# Nanobody variants against a Sutterella KTSC domain-containing protein

Target, the KTSC domain-containing protein from Sutterella: MNRKPIHRGGILSAGYDPTRRWLDVEFDTHRVLRCENVGPEAASSFLRSASPFGYWKDEIEENYVVREISRAESEKERPIEKKGVDALKALFGE

Starting binder, a nanobody numbered sequentially along its chain: QVQLVESGGRLVQTGGSLRLSCAASGDTFGLVYEGWFRQAPGKEREFVAAISVIYDETYYADSVAGRFTISRDNAKNTVALQMNSLKPEDTAIYYCAAVLVSDDGDYENYWGQGTQVTVSS

Folding the sequences together gives this model.
Amino acid sequence: MNRKPIHRGGILSAGYDPTRRWLDVEFDTHRVLRCENVGPEAASSFLRSASPFGYWKDEIEENYVVREISRAESEKERPIEKKGVDALKALFGE
Amino acid sequence: QVQLVESGGRLVQTGGSLRLSCAASGDTFGLVYEGWFRQAPGKEREFVAAISVIYDETYYADSVAGRFTISRDNAKNTVALQMNSLKPEDTAIYYCAAVLVSDDGDYENYWGQGTQVTVSS
Repeated sequence: MNRKPIHRGGILSAGYDPTRRWLDVEFDTHRVLRCENVGPEAASSFLRSASPFGYWKDEIEENYVVREISRAESEKERPIEKKGVDALKALFGE
Repeated sequence: QVQLVESGGRLVQTGGSLRLSCAASGDTFGLVYEGWFRQAPGKEREFVAAISVIYDETYYADSVAGRFTISRDNAKNTVALQMNSLKPEDTAIYYCAAVLVSDDGDYENYWGQGTQVTVSS
């Protein structure tokens, strides 16, 4: 998945896969944690948070299944992430 | 079901500006993209702009890049298209569209009825 840079509160980056409902969080220890069954609204709230580590501790870590994955596993691209606008148009049925 | 209602389409002069708005209502859980498409008479519908709801990342067709700006008001569940430096070639019906992810992890898409934009010489 494509992770967005954060660089705040000990978090380097995070990304969300809406079809698999995975939220991946990369920490400054270089560990990547995958949170499973995360809905789009919770992922959006985390990604928009001014205090992402606080949100993680309070809302994510306790409420979702979390497992450690390799950076390579997290960075595997999906077809839409590889193709940009053309793949995006296909999601709209175009 | 999601319902999309566009507004703001009208007649403007070349070089003018116009702001389109789209309100989403109904079951918007799973909303991941919103965008604008347009169709001129006798032409295929074409992509104009989209925004990722999750990341607030924007995407533009080459023909409108630098002139059009897509934005989203998450509190109102609305998306807007600011159109500047309008040209006669921008004349079209503009459609709001949305992409959702179902509970089963499948993408679904929904479309508005469109709003007419006419740019006079």

All structures and outcomes below are plausible but untested predictions from a structural model.

## Variant 1: V to Q at position 101

The binder with V to Q at position 101, in CDR3, was predicted to bind far more weakly than the reference (the best design so far, here the starting binder). V101 had rested against target P18. The variant could not be placed reliably, so the cause remained uncertain, and the swap was dropped.

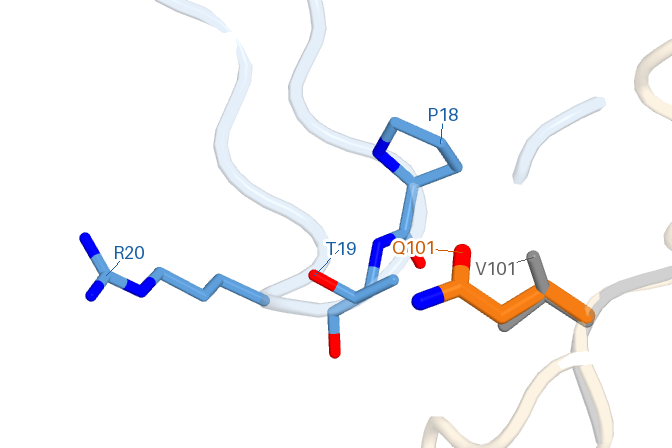
V to Q at position 101, overlaid on the reference pose near target P18, T19 and R20, with the old side chain gray, the new one orange and target residues blue. Here and below, any dashes link polar atoms that lie close in one sampled model; the discussion ignores those that don't recur across predictions.

## Variant 2: Y to M at position 55

The variant with Y to M at position 55, in CDR2, was expected to bind more strongly and became the reference. Y55 had touched target K4 and L47 and hydrogen-bonded to the Y16 backbone. M55 instead lay along target R3, K4, G15 and Y16, where a slim, flexible chain may have fitted better than a ring. Elsewhere, binder V53 and D56 lost their bonds to target R48 and V101 left P18, while binder V32, Y33 and F37 reached P40, P18 and K89, respectively.

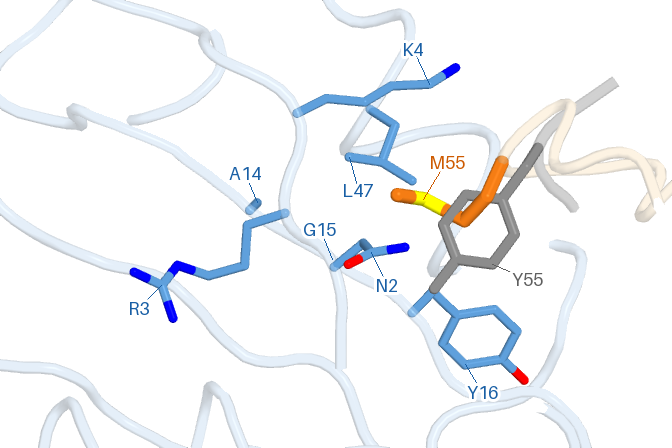
Y to M at position 55, with target R3, K4, G15, Y16 and L47.

## Variant 3: F to L at position 29

CDR1 was changed by F to L at position 29, with no net effect on predicted binding. F29 had leaned on target E41, whereas L29 made no lasting contact, suggesting that this packing contributed little. The reference stood.

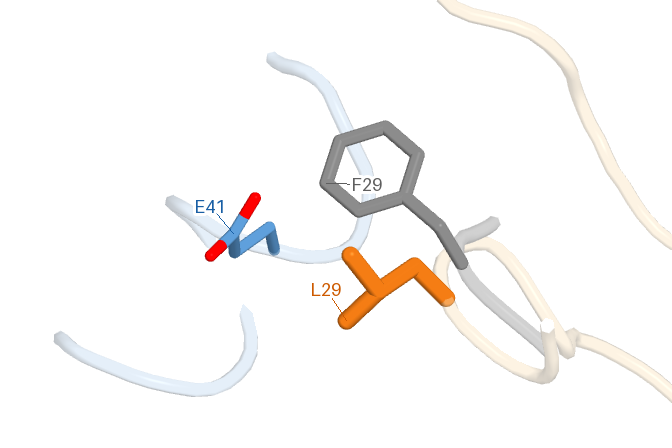
F to L at position 29, beside target E41.

## Variant 4: D to R at position 56

The binder with D to R at position 56, in CDR2, underperformed the reference in the prediction and was discarded. D56 had formed a salt bridge with target K4, but R56 found no stable partner, as might be expected of a positive charge near lysine. Binder E57 and Y59 also lost their bonds to target R78.

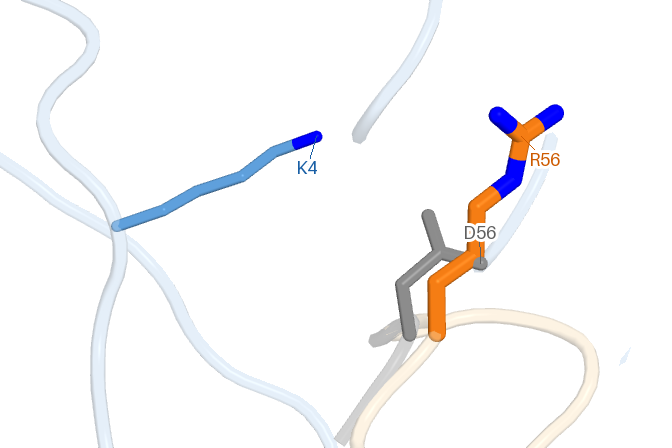
D to R at position 56, beside target K4.

## Variant 5: Y to K at position 33

The variant with Y to K at position 33, in CDR1, showed much weaker predicted binding and was not kept. Y33 had packed against target P18, I80, L88, L91 and F92. No dependable pose emerged, but a charged amine was probably a poor substitute for a ring among these nonpolar residues.

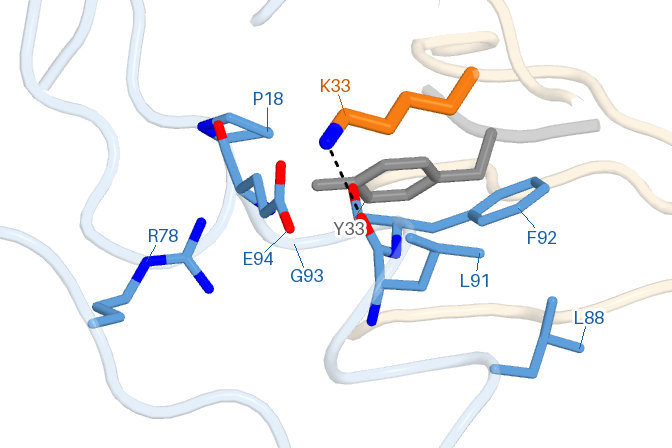
Y to K at position 33, with target P18, L88, L91 and F92.

## Variant 6: M to L at position 55

The binder was changed by M to L at position 55. A severe impairment of predicted binding followed, and M was retained. M55 had fitted against target R3, K4, G15 and Y16, while the variant's placement was uncertain. Both side chains are hydrophobic and similar in size, so leucine's branched shape may have been the obstacle.

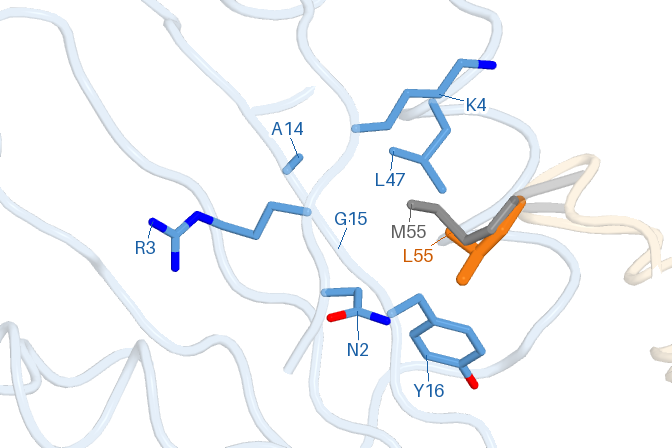
M to L at position 55, with target R3, K4, G15 and Y16.

## Variant 7: Y to K at position 59

The binder with Y to K at position 59, in CDR2, fell far below the reference in predicted binding and was dropped. Y59 had hydrogen-bonded to target R78 and covered I80 and L88. The model settled on no pose, but lysine would plausibly have repelled R78 and covered the nonpolar residues less well.

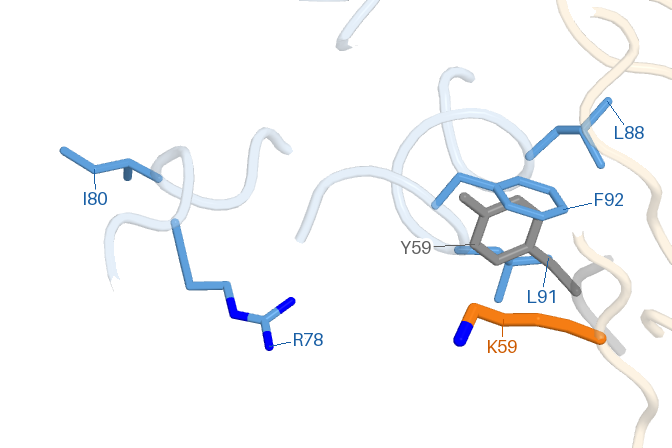
Y to K at position 59, with target R78, I80 and L88.

## Variant 8: Y to Q at position 33

The variant with Y to Q at position 33 was expected to bind much more weakly and was set aside. It yielded no trustworthy pose to compare with the packing of Y33 on target P18, I80, L88, L91 and F92. Since glutamine is neutral, charge alone seemed insufficient to explain the sensitivity of this position.

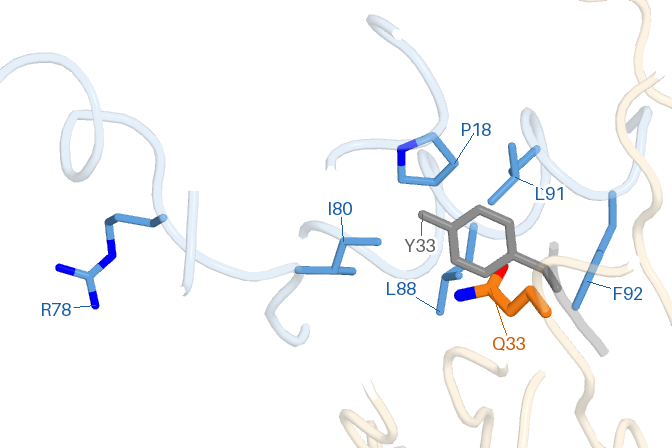
Y to Q at position 33, with target P18, I80, L88, L91 and F92.

## Variant 9: E to D at position 57 and Y to F at position 107

The binder received E to D at position 57 (CDR2) and Y to F at position 107 (CDR3). Predicted binding was essentially unchanged, and the pair was not adopted. D57 kept the salt bridge to target R78 and stayed near the like-charged E81, but lost a hydrogen bond to N2. Lacking the hydroxyl, F107 gave up bonds to the backbone of target P18 and T19 but still packed on T19 and L91. The individual effects could not be separated.

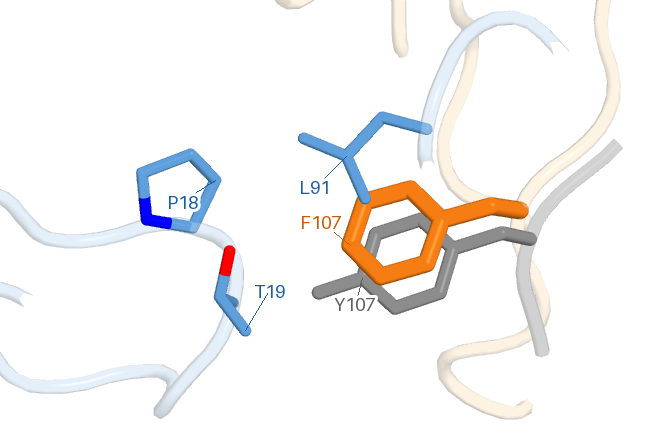
Y to F at position 107, with target P18, T19 and L91.

## Variant 10: V to F at position 32

The binder with V to F at position 32, in CDR1, was predicted to underperform the reference and was not retained. F32 kept valine's contacts with target P18 and P40 and added Y16. Although binder I54 and V101 also gained contacts, F29, Y33 and F37 lost theirs with target E41, I80 and K89, respectively. The bulkier ring may have displaced its neighbors.

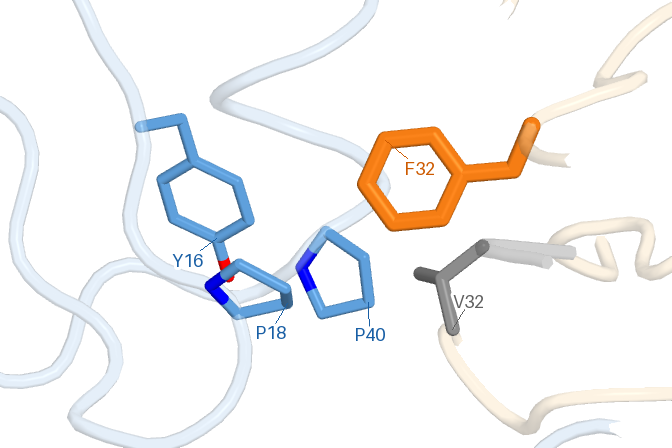
V to F at position 32, with target Y16, P18 and P40.

## Variant 11: V to Q at position 101

The variant with V to Q at position 101, now made alongside M55, showed stronger predicted binding and became the reference. V101 had only grazed target R21. Q101 hydrogen-bonded to R21 and the P18 backbone and packed against R21 and P40. Binder S102 and D103 also gained backbone hydrogen bonds to R21, although Y59 lost its bond to target R78. Only position 55 distinguished this design from variant 1, so M55 may have shifted the binder enough for the amide to find partners.

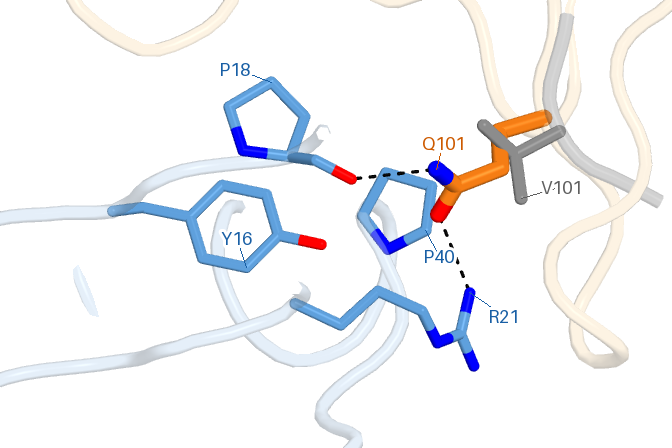
V to Q at position 101, with target P18, R21 and P40.

## Variant 12: Y to M at position 33

The binder was changed by Y to M at position 33. Modelled binding dropped sharply, and Y was kept. Y33 had spanned target P18, L88, L91 and F92, whereas M33 reached only F92, and binder W111 lost its packing on that residue. Hydrophobicity without a broad ring was apparently insufficient.

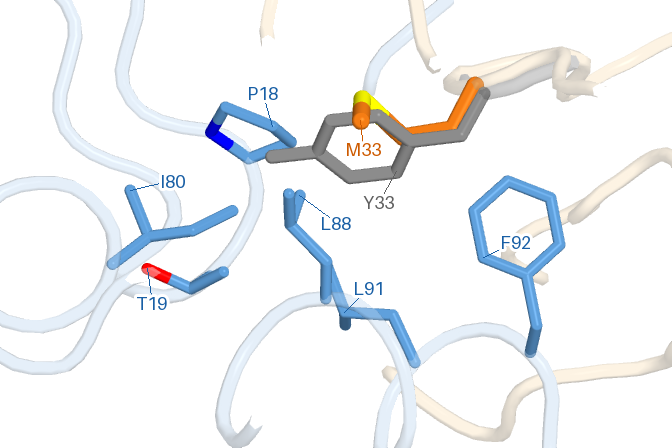
Y to M at position 33, with target P18, L88, L91 and F92.

## Variant 13: Y to F at position 107

The binder with Y to F at position 107 alone was predicted to outbind the reference and replaced it. Y107 had hydrogen-bonded to the target P18 backbone and touched L91. F107 gave up that bond but packed on both T19 and L91, suggesting that ring placement mattered more than the hydroxyl. Variant 9 had carried D57 and lacked Q101, and either could have accounted for its different result.

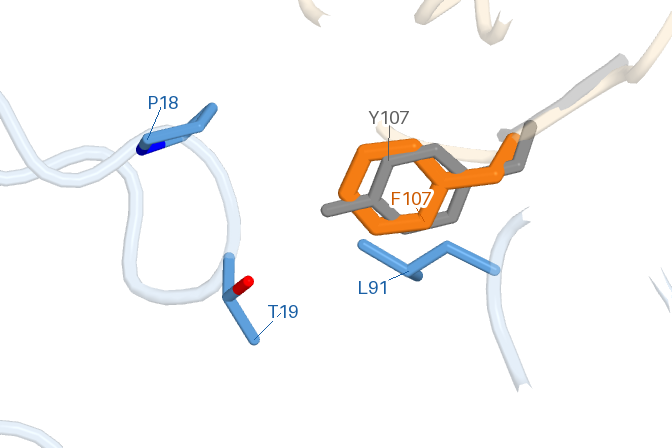
Y to F at position 107, with target P18, T19 and L91.

## Variant 14: N to S at position 109

The variant with N to S at position 109, in CDR3, was expected to bind on par with the reference and was not adopted. Both residues packed on target F92, and the hydrogen bond moved from the backbone of L91 to that of F92. Either small polar side chain seemed adequate.

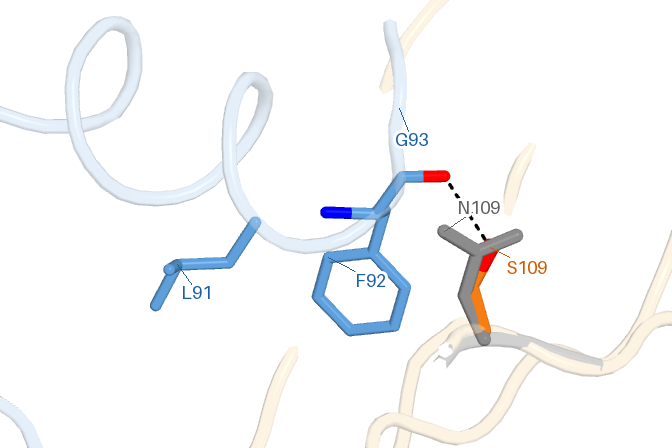
N to S at position 109, with target L91, F92 and G93.

## Variant 15: G to D at position 35

CDR1 was changed by G to D at position 35. A large loss of predicted binding followed, and the swap was discarded. G35 had been in marginal contact with target F92. The variant could not be positioned with confidence, but a carboxylate probably crowded this nonpolar spot and would have been costly to bury.

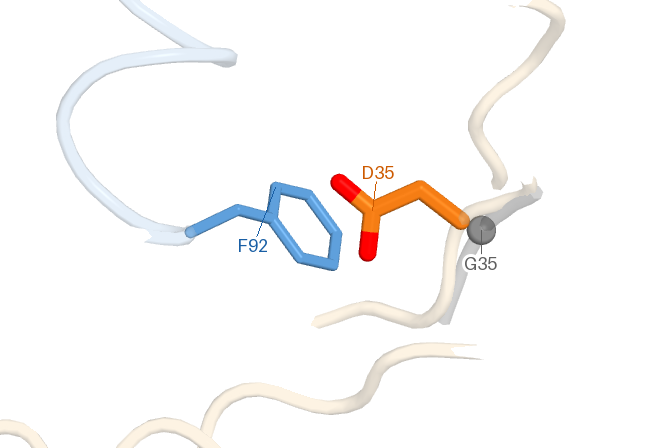
G to D at position 35, overlaid on the reference pose beside target F92.

## Variant 16: G to P at position 35

The binder with G to P at position 35 trailed the reference by a wide margin in the prediction and was dropped. P35 packed on target F92, which glycine had just brushed, but binder Y33 and A50 lost contact with F92, and E57 lost its salt bridge to target R78. Glycine probably left room for F92, and proline may also have strained the binder's backbone.

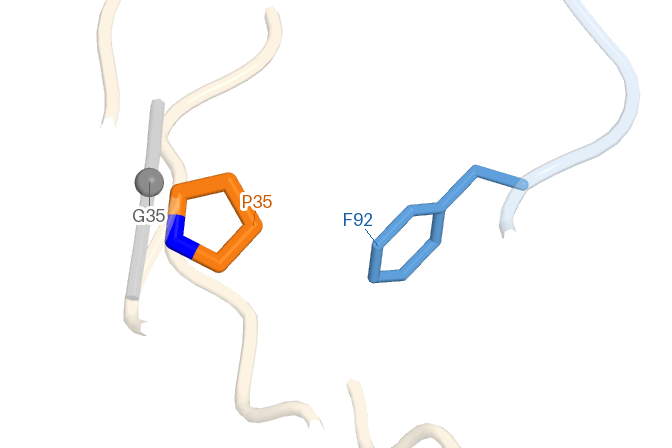
G to P at position 35, beside target F92.

## Variant 17: I to V at position 54 and D to K at position 106

The variant with I to V at position 54 (CDR2) and D to K at position 106 (CDR3) was expected to bind more strongly and became the reference. The shorter V54 kept isoleucine's contacts with target Y16, P40 and S44 and added A43, while binder Q101 lost contact with P40. Neither D106 nor K106 touched the target consistently. A closer fit or the altered charge could have helped, but neither swap was tested alone.

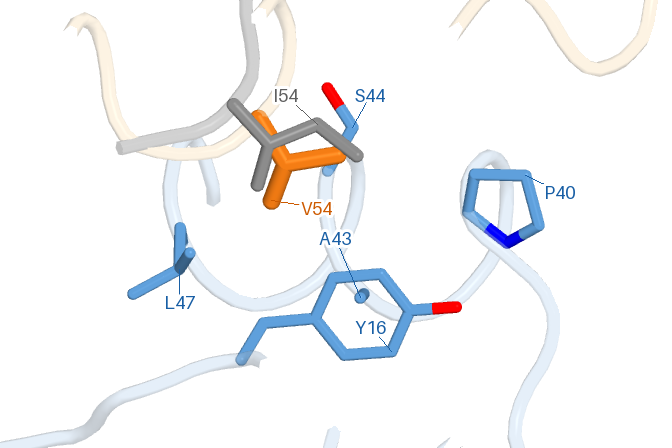
I to V at position 54, with target Y16, P40, A43 and S44.

## Variant 18: Y to A at position 33

The binder was changed by Y to A at position 33. Predicted binding was greatly impaired, and the reference stood. A33 kept contact with target F92 but not P18, L88 or L91. Binder F47 also left target L88, and the salt bridge from binder E57 to target R78 broke. A methyl group presumably could not fill the ring's space.

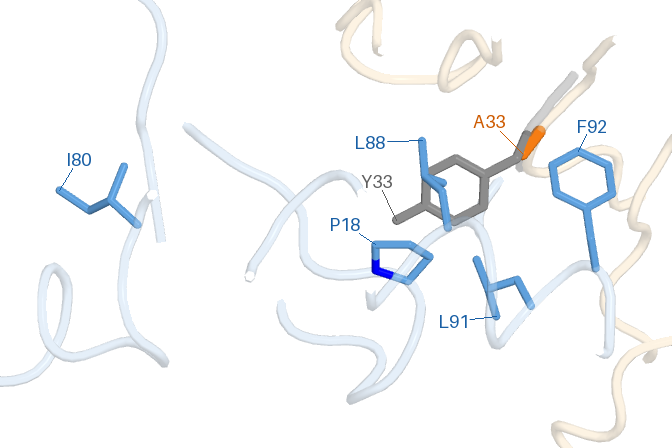
Y to A at position 33, with target P18, L88, L91 and F92.

## Final design and target preferences

The best design was variant 17, carrying V54, M55, Q101, K106 and F107. Its interface was modelled with confidence, and its predicted binding far exceeded that of the starting binder.

Final sequence: QVQLVESGGRLVQTGGSLRLSCAASGDTFGLVYEGWFRQAPGKEREFVAAISVVMDETYYADSVAGRFTISRDNAKNTVALQMNSLKPEDTAIYYCAAVLQSDDGKFENYWGQGTQVTVSS

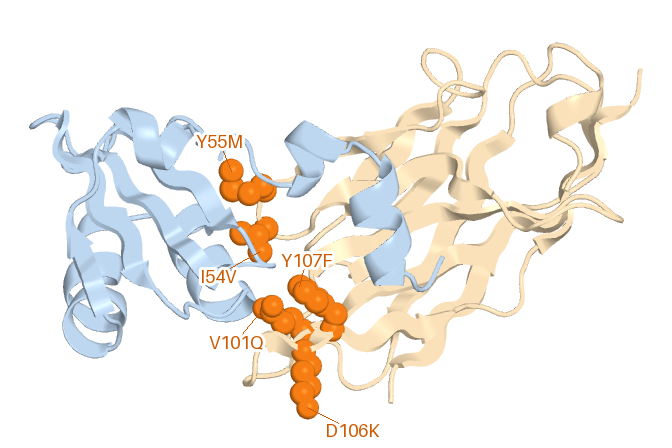
The final complex, with the target pale blue, the binder pale orange and side chains that differ from the start as orange spheres.

The predictions favored broad nonpolar coverage of the target's L88, L91 and F92. Binder Y33 was central and tolerated none of K, Q, M or A, while G35 was best left without a side chain. F37, F47, A50, Y59, A97, V99 and W111 surrounded this patch, with F107 and a small polar residue at 109 along its edge.

Around target Y16 and P40, the model favored unbranched M at binder position 55, compact V at 32 and, alongside M55, Q at 101 to bond with target P18 and R21. V54 also fitted here, though its benefit was not isolated. Acidic residues at binder positions 56 and 57 complemented target K4 and R78. The predictions argued against positive charge at 56 or 59, leucine at 55, and added bulk at 32 or 35, even where that bulk made a new contact.